Q: What is the target?

A: It is a putative bacterial pterin-4-alpha-carbinolamine dehydratase.

Q: The target sequence is MERRRLSDEEVQQGLASLQGWEGTSVELRREFRFRDHVAAMGFVTKVALVAERMNHHPDLRIIYNRVEIALSTHDAGGVTEFDLALAREIERCLEA

The starting binder is GDDDDEEEIKKYLKAMKKFAKKYGLDADAAIAFLEKKHKEVGGVSKATFYRVAAIVFLIMAKTRKNGKVTVTRREYKKGRKELAAELQ

In silico complex, binder last:
């Protein structure tokens, strides 16, 4: 996987197989909703575990039952293949 | 090895209970719930799971205000250092 910053077109192509994500070459974003704060905390913990496994971490904002996630690669100045890969793994955290 | 992991896990569990109490959570119930999430993710060691969970709880305990928490990459790295220092 490359740490190359993707173009807007490449980001849109990567997002075609994902649901609920929006983004440009700068950032990927998605909001998740859960039944309560405990469910949201469980999701956040799974995302944190995946992030440790990948050594690639998101920005998270937890608001009661809602989780806002933003993904980018600081060293690349925008979205890379690593961010798309993390987005895919985050979706798997909803279904596991 | 495994004995070293067990001592580390005990320290993380103690920290998690402290942070959960400060955040206003039932520690035993929260930990049991998160242990299920560890199994669901797969591919993460037990020691890593408890360390990550303790960091998340620490961040929540420090920023507890009307249930709003912001966990940036920078905050997470800071939490790792603070947890390590607390366990010394």
């Amino acid at each position: 996987m490359e740490r190359r910053r993707l173009s807007d077109e490449e980001v849109q192509q990567g997002l075609a197989s994902l649901q609920g994500w929006e983004g440009t070459s700068v950032e990927l974003r998605r909001e998740f909703r859960f039944r309560d704060h405990v469910a949201a905390m469980g999701f956040v913990t799974k995302v944190a575990l995946v992030a440790e496994r990948m050594n690639h971490h998101p920005d998270l904002r937890i608001i009661y039952n809602r989780v806002e996630i933003a993904l980018s690669t600081h060293d690349a100045g925008g979205v890379t293949e690593f961010d798309l890969a993390l987005a895919r793994e985050i979706e798997r955290c909803l279904e596991a | 090895g495994d004995d070293d992991d067990e001592e580390e896990i005990k320290k993380y569990l103690k920290a998690m209970k402290k942070f959960a109490k400060k955040y206003g959570l039932d520690a035993d119930a929260a930990i049991a719930f998160l242990e299920k999430k560890h199994k669901e993710v797969g591919g993460v060691s037990k020691a890593t799971f408890y360390r990550v969970a303790a960091i998340v709880f620490l961040i929540m305990a420090k920023t507890r205000k009307n249930g709003k928490v912001t966990v940036t990459r920078r905050e997470y790295k800071k939490g790792r250092k603070e947890l390590a220092a607390e366990l010394q």

Where is the site?

A: It spans the target's helical stretch from His37 to Arg53, a loop containing His57 and Pro58, and the strand from Asp59 to Ile63, followed by Tyr64. The binder lays helices against this surface and pairs a strand with the target's. All structures and binding changes here are computed predictions, with none measured.

Q: What do Met60Ile and Thr63Val do in the binder's third helix?

A: The modelled interface improves, and this mutant becomes the running best. Ile60 keeps methionine's contact with target Met41, while Val63 reaches target His37 and Ile62, where threonine had no lasting partner. Replacing a hydroxyl with a methyl plausibly suits this patch, though the mutations are not separated.

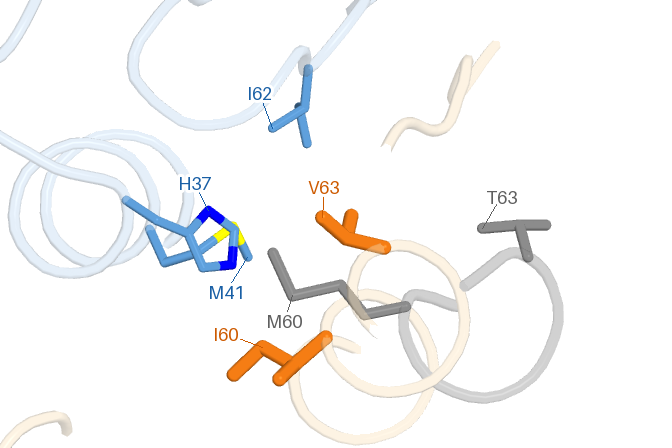
Met60Ile and Thr63Val beside target His37, Met41 and Ile62, with old side chains gray, new ones orange and target residues blue. These views use one predicted model apiece and draw its polar contacts as dashes; a bond that most other predictions lack is treated as absent in the text.

Q: What about Lys37Arg with Val71Lys?

A: They are predicted to impair binding. Arg37, in the second helix, adds target Thr45 to lysine's contacts with target Gly42 and Lys46. But Lys71 only grazes the target strand, losing valine's backbone hydrogen bond to Leu60 there. Weaker strand pairing may be the cost.

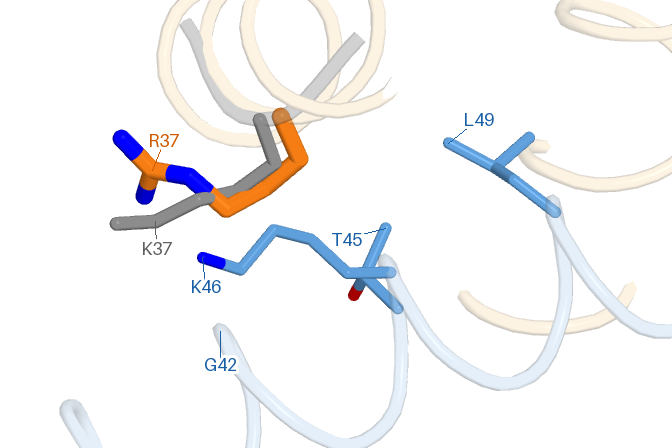
Lys37Arg with target Gly42, Thr45, Lys46 and Leu49.

Q: And Gly43Phe, in the loop after the second helix?

A: The modelled interface deteriorates sharply. Glycine just brushes target Arg53, and with phenylalanine the binder has no reliable placement. The loop may need glycine's flexibility or small size.

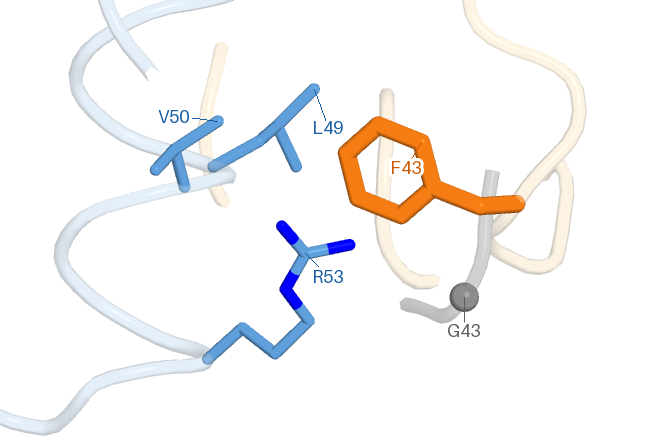
Gly43Phe with target Leu49, Val50 and Arg53.

Q: How does Glu40Lys with Arg73Gln fare?

A: Predicted binding is severely impaired, and the docking becomes uncertain. In the running best, Glu40 forms a salt bridge with target Lys46, while Arg73, in the fourth helix, touches target His57 and makes a backbone hydrogen bond to target Asp59. Reversing the charge at 40 could turn attraction into repulsion.

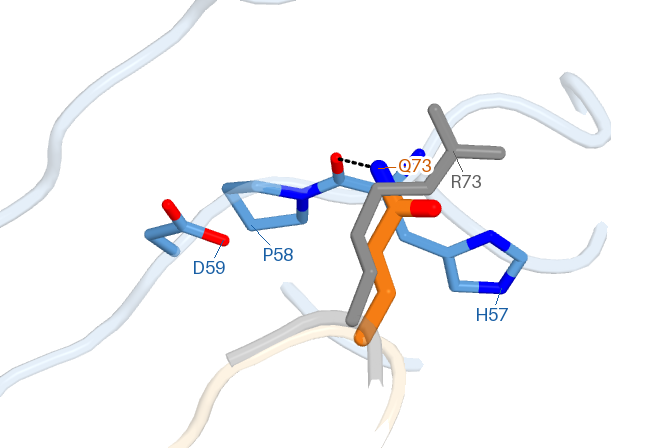
Arg73Gln with target His57, Pro58 and Asp59.

Q: What happens with Ile60Val and Val71Leu?

A: The modelled interface deteriorates greatly, leaving no dependable arrangement to inspect. Valine may be too short to reach target Met41 as Ile60 does. Leucine, less inclined to form strands than valine, may disturb the pairing with target Leu60.

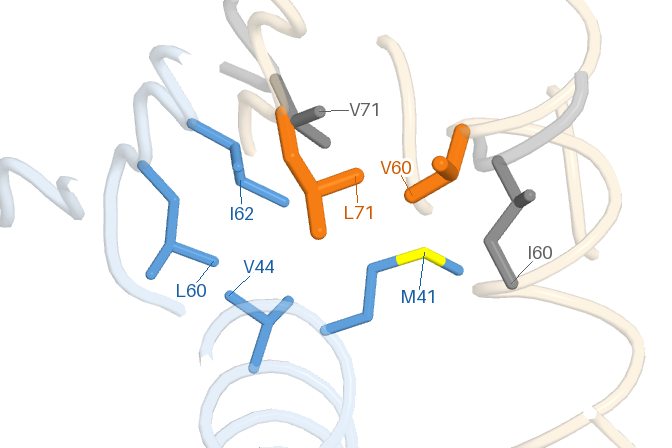
Val71Leu and Ile60Val with target Met41, Val44, Leu60 and Ile62.

Q: What of Glu40Asp, Val69Leu and Arg73Val?

A: Together they are predicted to impair binding heavily, and how the chains meet is unclear. Aspartate shortens the reach toward target Lys46, leucine replaces a strand valine that hydrogen-bonds to and rests against target Ile62, and Val73 removes the long side chain near target His57. Any could be responsible.

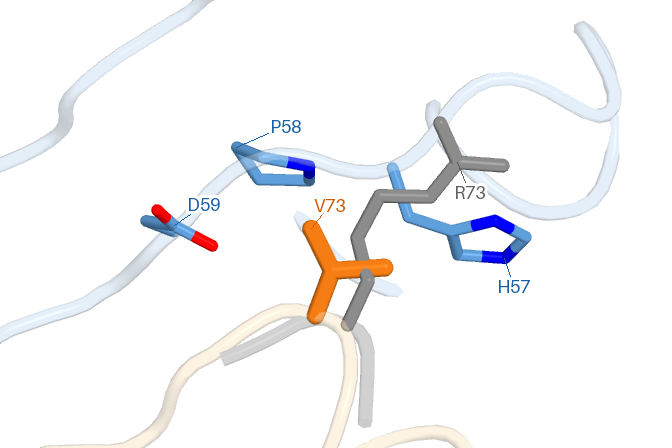
Arg73Val with target His57, Pro58 and Asp59.

Q: And Lys37Ile, Val44Lys and Thr72Gln?

A: Again the modelled interface deteriorates greatly, with no trustworthy placement. The original residues touch target Gly42 and Lys46, Leu49 and Arg53, and Asp59, respectively. Lys44 would put a positive charge beside a leucine and an arginine, a plausible but unisolated problem.

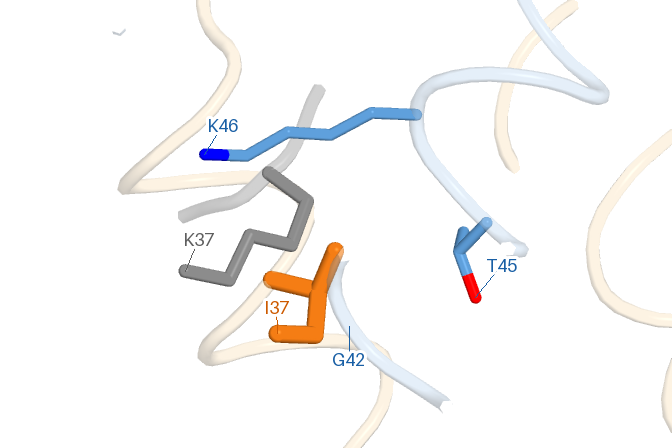
Lys37Ile with target Gly42, Thr45 and Lys46.

Q: What do Ile60Met and Val63Ser give?

A: They give a large predicted impairment of binding. Met60 still meets target Met41, but Ser63 loses valine's hold on target His37 and Ile62. Like the starting threonine, serine makes no lasting contact, suggesting that this position needs a nonpolar side chain.

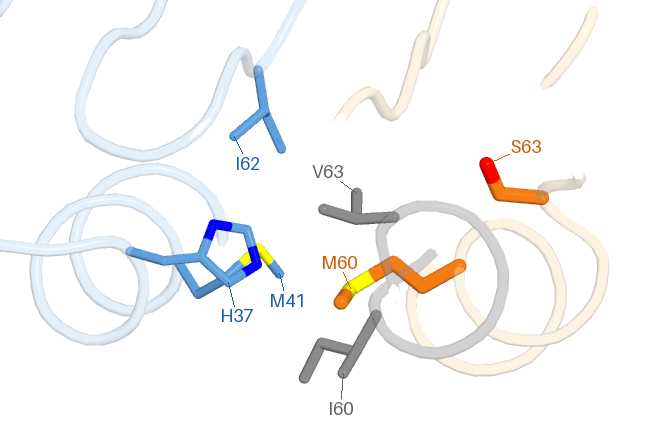
Ile60Met and Val63Ser with target His37, Met41 and Ile62.

Q: How about Arg51Leu, Val52Thr and Arg80Thr?

A: The modelled interface deteriorates badly. In the third helix, Leu51 gives up the salt bridge to target Glu52. Thr52 loses touch with that glutamate too, and brings a hydroxyl to the nonpolar target Ala48 and Leu49. Both changes could hurt, while position 80 has no persistent contact either way.

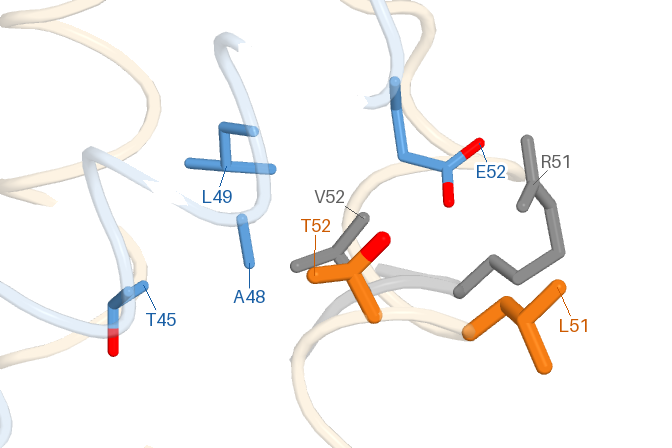
Val52Thr and Arg51Leu with target Thr45, Ala48, Leu49 and Glu52.

Q: What does Lys68Ser do, just before the binder's strand?

A: It is predicted to improve binding and joins the running best. Lysine sits close to the like charge of target Arg61, so serine probably relieves repulsion. The contact with target Ile63 survives, and binder Val63 now also touches target Tyr64.

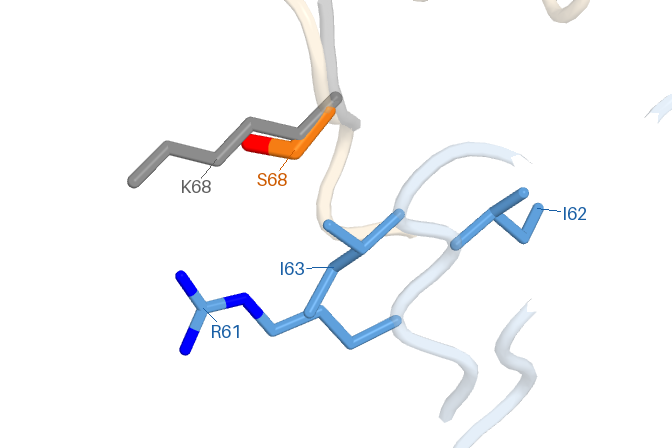
Lys68Ser with target Arg61, Ile62 and Ile63.

Q: What about Lys37Gln, Gly42Pro and Tyr76Phe?

A: The modelled interface deteriorates steeply. Gln37 trades target Lys46 for Thr45. Phe76, in the fourth helix, still touches target Glu52 but loses tyrosine's hydrogen bond to it and the contact with target His57. Pro42 keeps its backbone hydrogen bond to target Arg53, but binder Val41 loses its own, perhaps because proline constrains the loop.

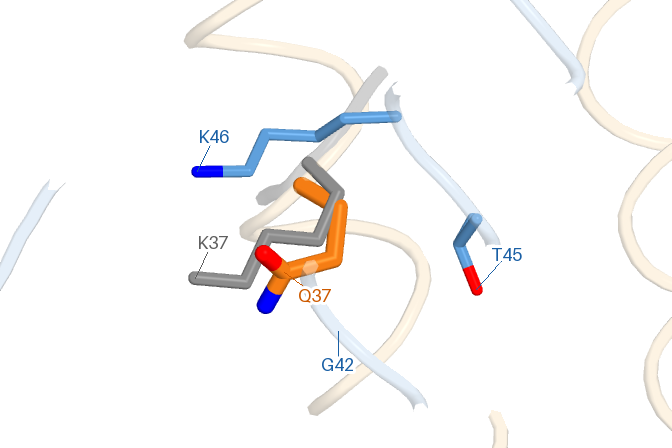
Lys37Gln with target Gly42, Thr45 and Lys46.

Q: And Lys37Gln alone?

A: It is predicted to impair binding, though less than the triple mutant. Glutamine keeps lysine's contacts with target Gly42 and Lys46 and adds target Thr45, so the contacts do not explain the decline.

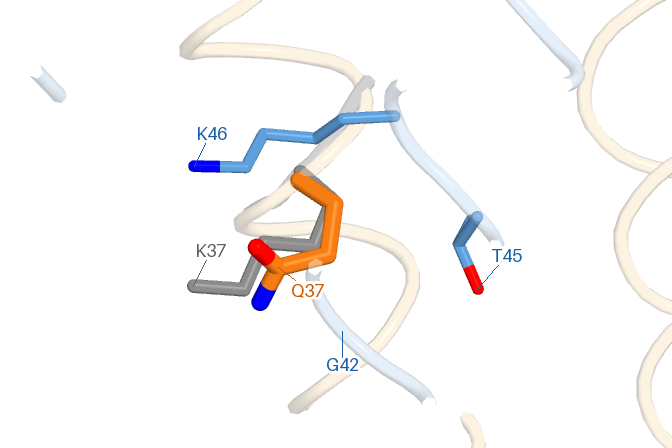
Lys37Gln with target Gly42, Thr45 and Lys46.

Q: What if Lys37Gln comes with Thr48Val?

A: The modelled interface deteriorates greatly. Gln37 exchanges target Lys46 for Thr45, while Val48, in the third helix, touches target Glu52 as threonine does. The drop exceeds that of Lys37Gln alone, suggesting that a hydroxyl suits this charged neighbor better than a methyl.

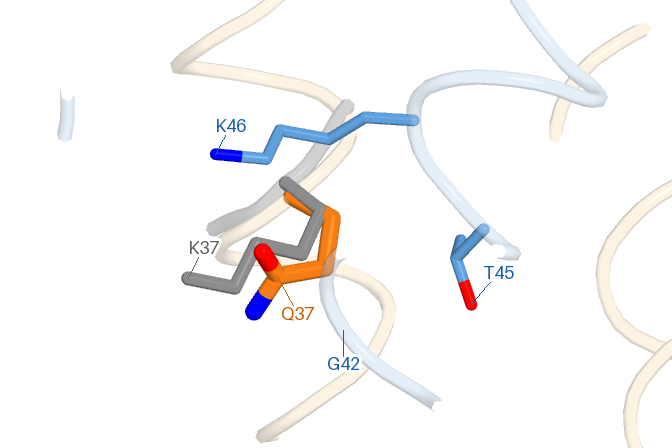
Lys37Gln with target Gly42, Thr45 and Lys46.

Q: How do Arg73Pro, Glu75Asp and Tyr76Phe fare?

A: The modelled interface improves, and all three enter the running best. Pro73 replaces a backbone hydrogen bond to target Asp59 with packing against target His57, Pro58 and Asp59. Phe76 gives up the hydrogen bond to target Glu52, keeps target His57 and gains target Ala48 and Pro58. Position 75 stays out of regular contact. The two rings may fit this loop together, but Tyr76Phe also appears in an impaired mutant and earns no separate credit.

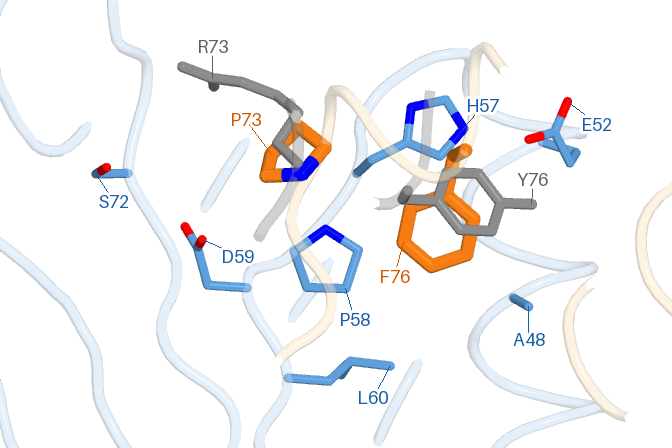
Arg73Pro and Tyr76Phe with target Ala48, Glu52, His57, Pro58, Asp59, Leu60 and Ser72.

Q: What does Val69Ile do?

A: Predicted binding is impaired. Isoleucine preserves both the backbone hydrogen bond and the packing with target Ile62, so the contacts offer no explanation. The spot may have little room for an extra carbon, which would also fit the earlier mutant containing Leu69.

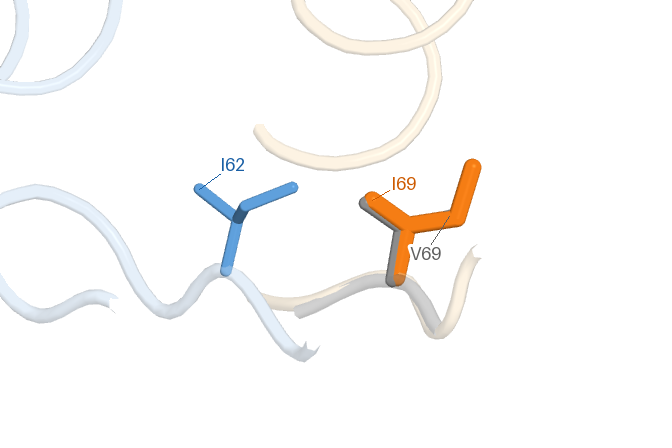
Val69Ile with target Ile62.

Q: And Val44Met, Val63Ile and Val71Leu?

A: The modelled interface deteriorates sharply. Met44 still touches target Leu49, but Ile63 loses target Tyr64, and Leu71 keeps its backbone hydrogen bond to target Leu60 without valine's packing. The salt bridge from binder Arg51 to target Glu52 also disappears. Three larger side chains may shift the fit.

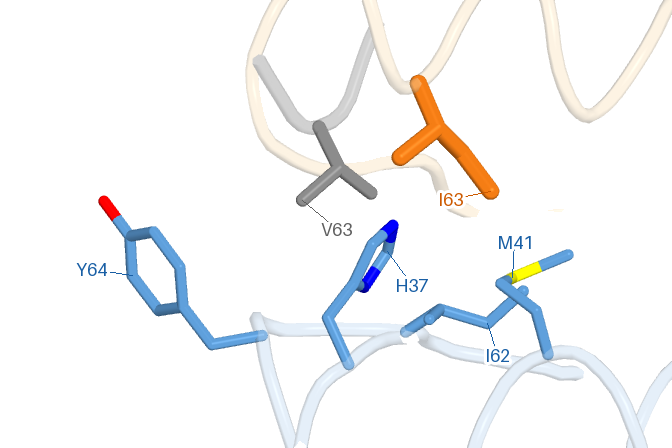
Val63Ile with target His37, Met41, Ile62 and Tyr64.

Q: Which design is best overall?

A: It carries Met60Ile, Thr63Val, Lys68Ser, Arg73Pro, Glu75Asp and Tyr76Phe. Its modelled interface is confidently placed and greatly improved over the start.

Its sequence is GDDDDEEEIKKYLKAMKKFAKKYGLDADAAIAFLEKKHKEVGGVSKATFYRVAAIVFLIIAKVRKNGSVTVTPRDFKKGRKELAAELQ

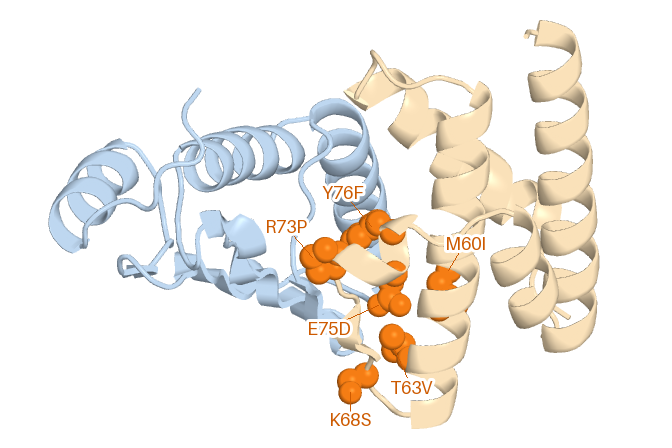
The whole final complex, with the target pale blue, the binder pale orange and side chains that differ from the start as orange spheres.

Q: What does this target want from a binder?

A: The predictions favor nonpolar side chains of closely matched size. Binder Phe33, Leu34, Val41, Val44, Phe49, Val52, Val56, Ile59 and Ile60 cover the target helix from Val38 to Leu49, and binder Val63 meets target His37, Ile62 and Tyr64. Valines at binder positions 69 and 71 pair with the target strand, while binder Pro73 and Phe76 rest against target His57 and Pro58.

Around this core, the favored design sets Glu40 against target Lys46, Arg51 and Thr48 against target Glu52, and uncharged Ser68 near target Arg61. It also retains its own Lys37, Gly42 and Gly43.

The predictions argue against positive charge at binder position 68, bulk at 43, and anything larger than valine at 69. On the less certain evidence of combined mutations, they also disfavor polar residues at 63, longer side chains at 71, and disruption of either salt bridge.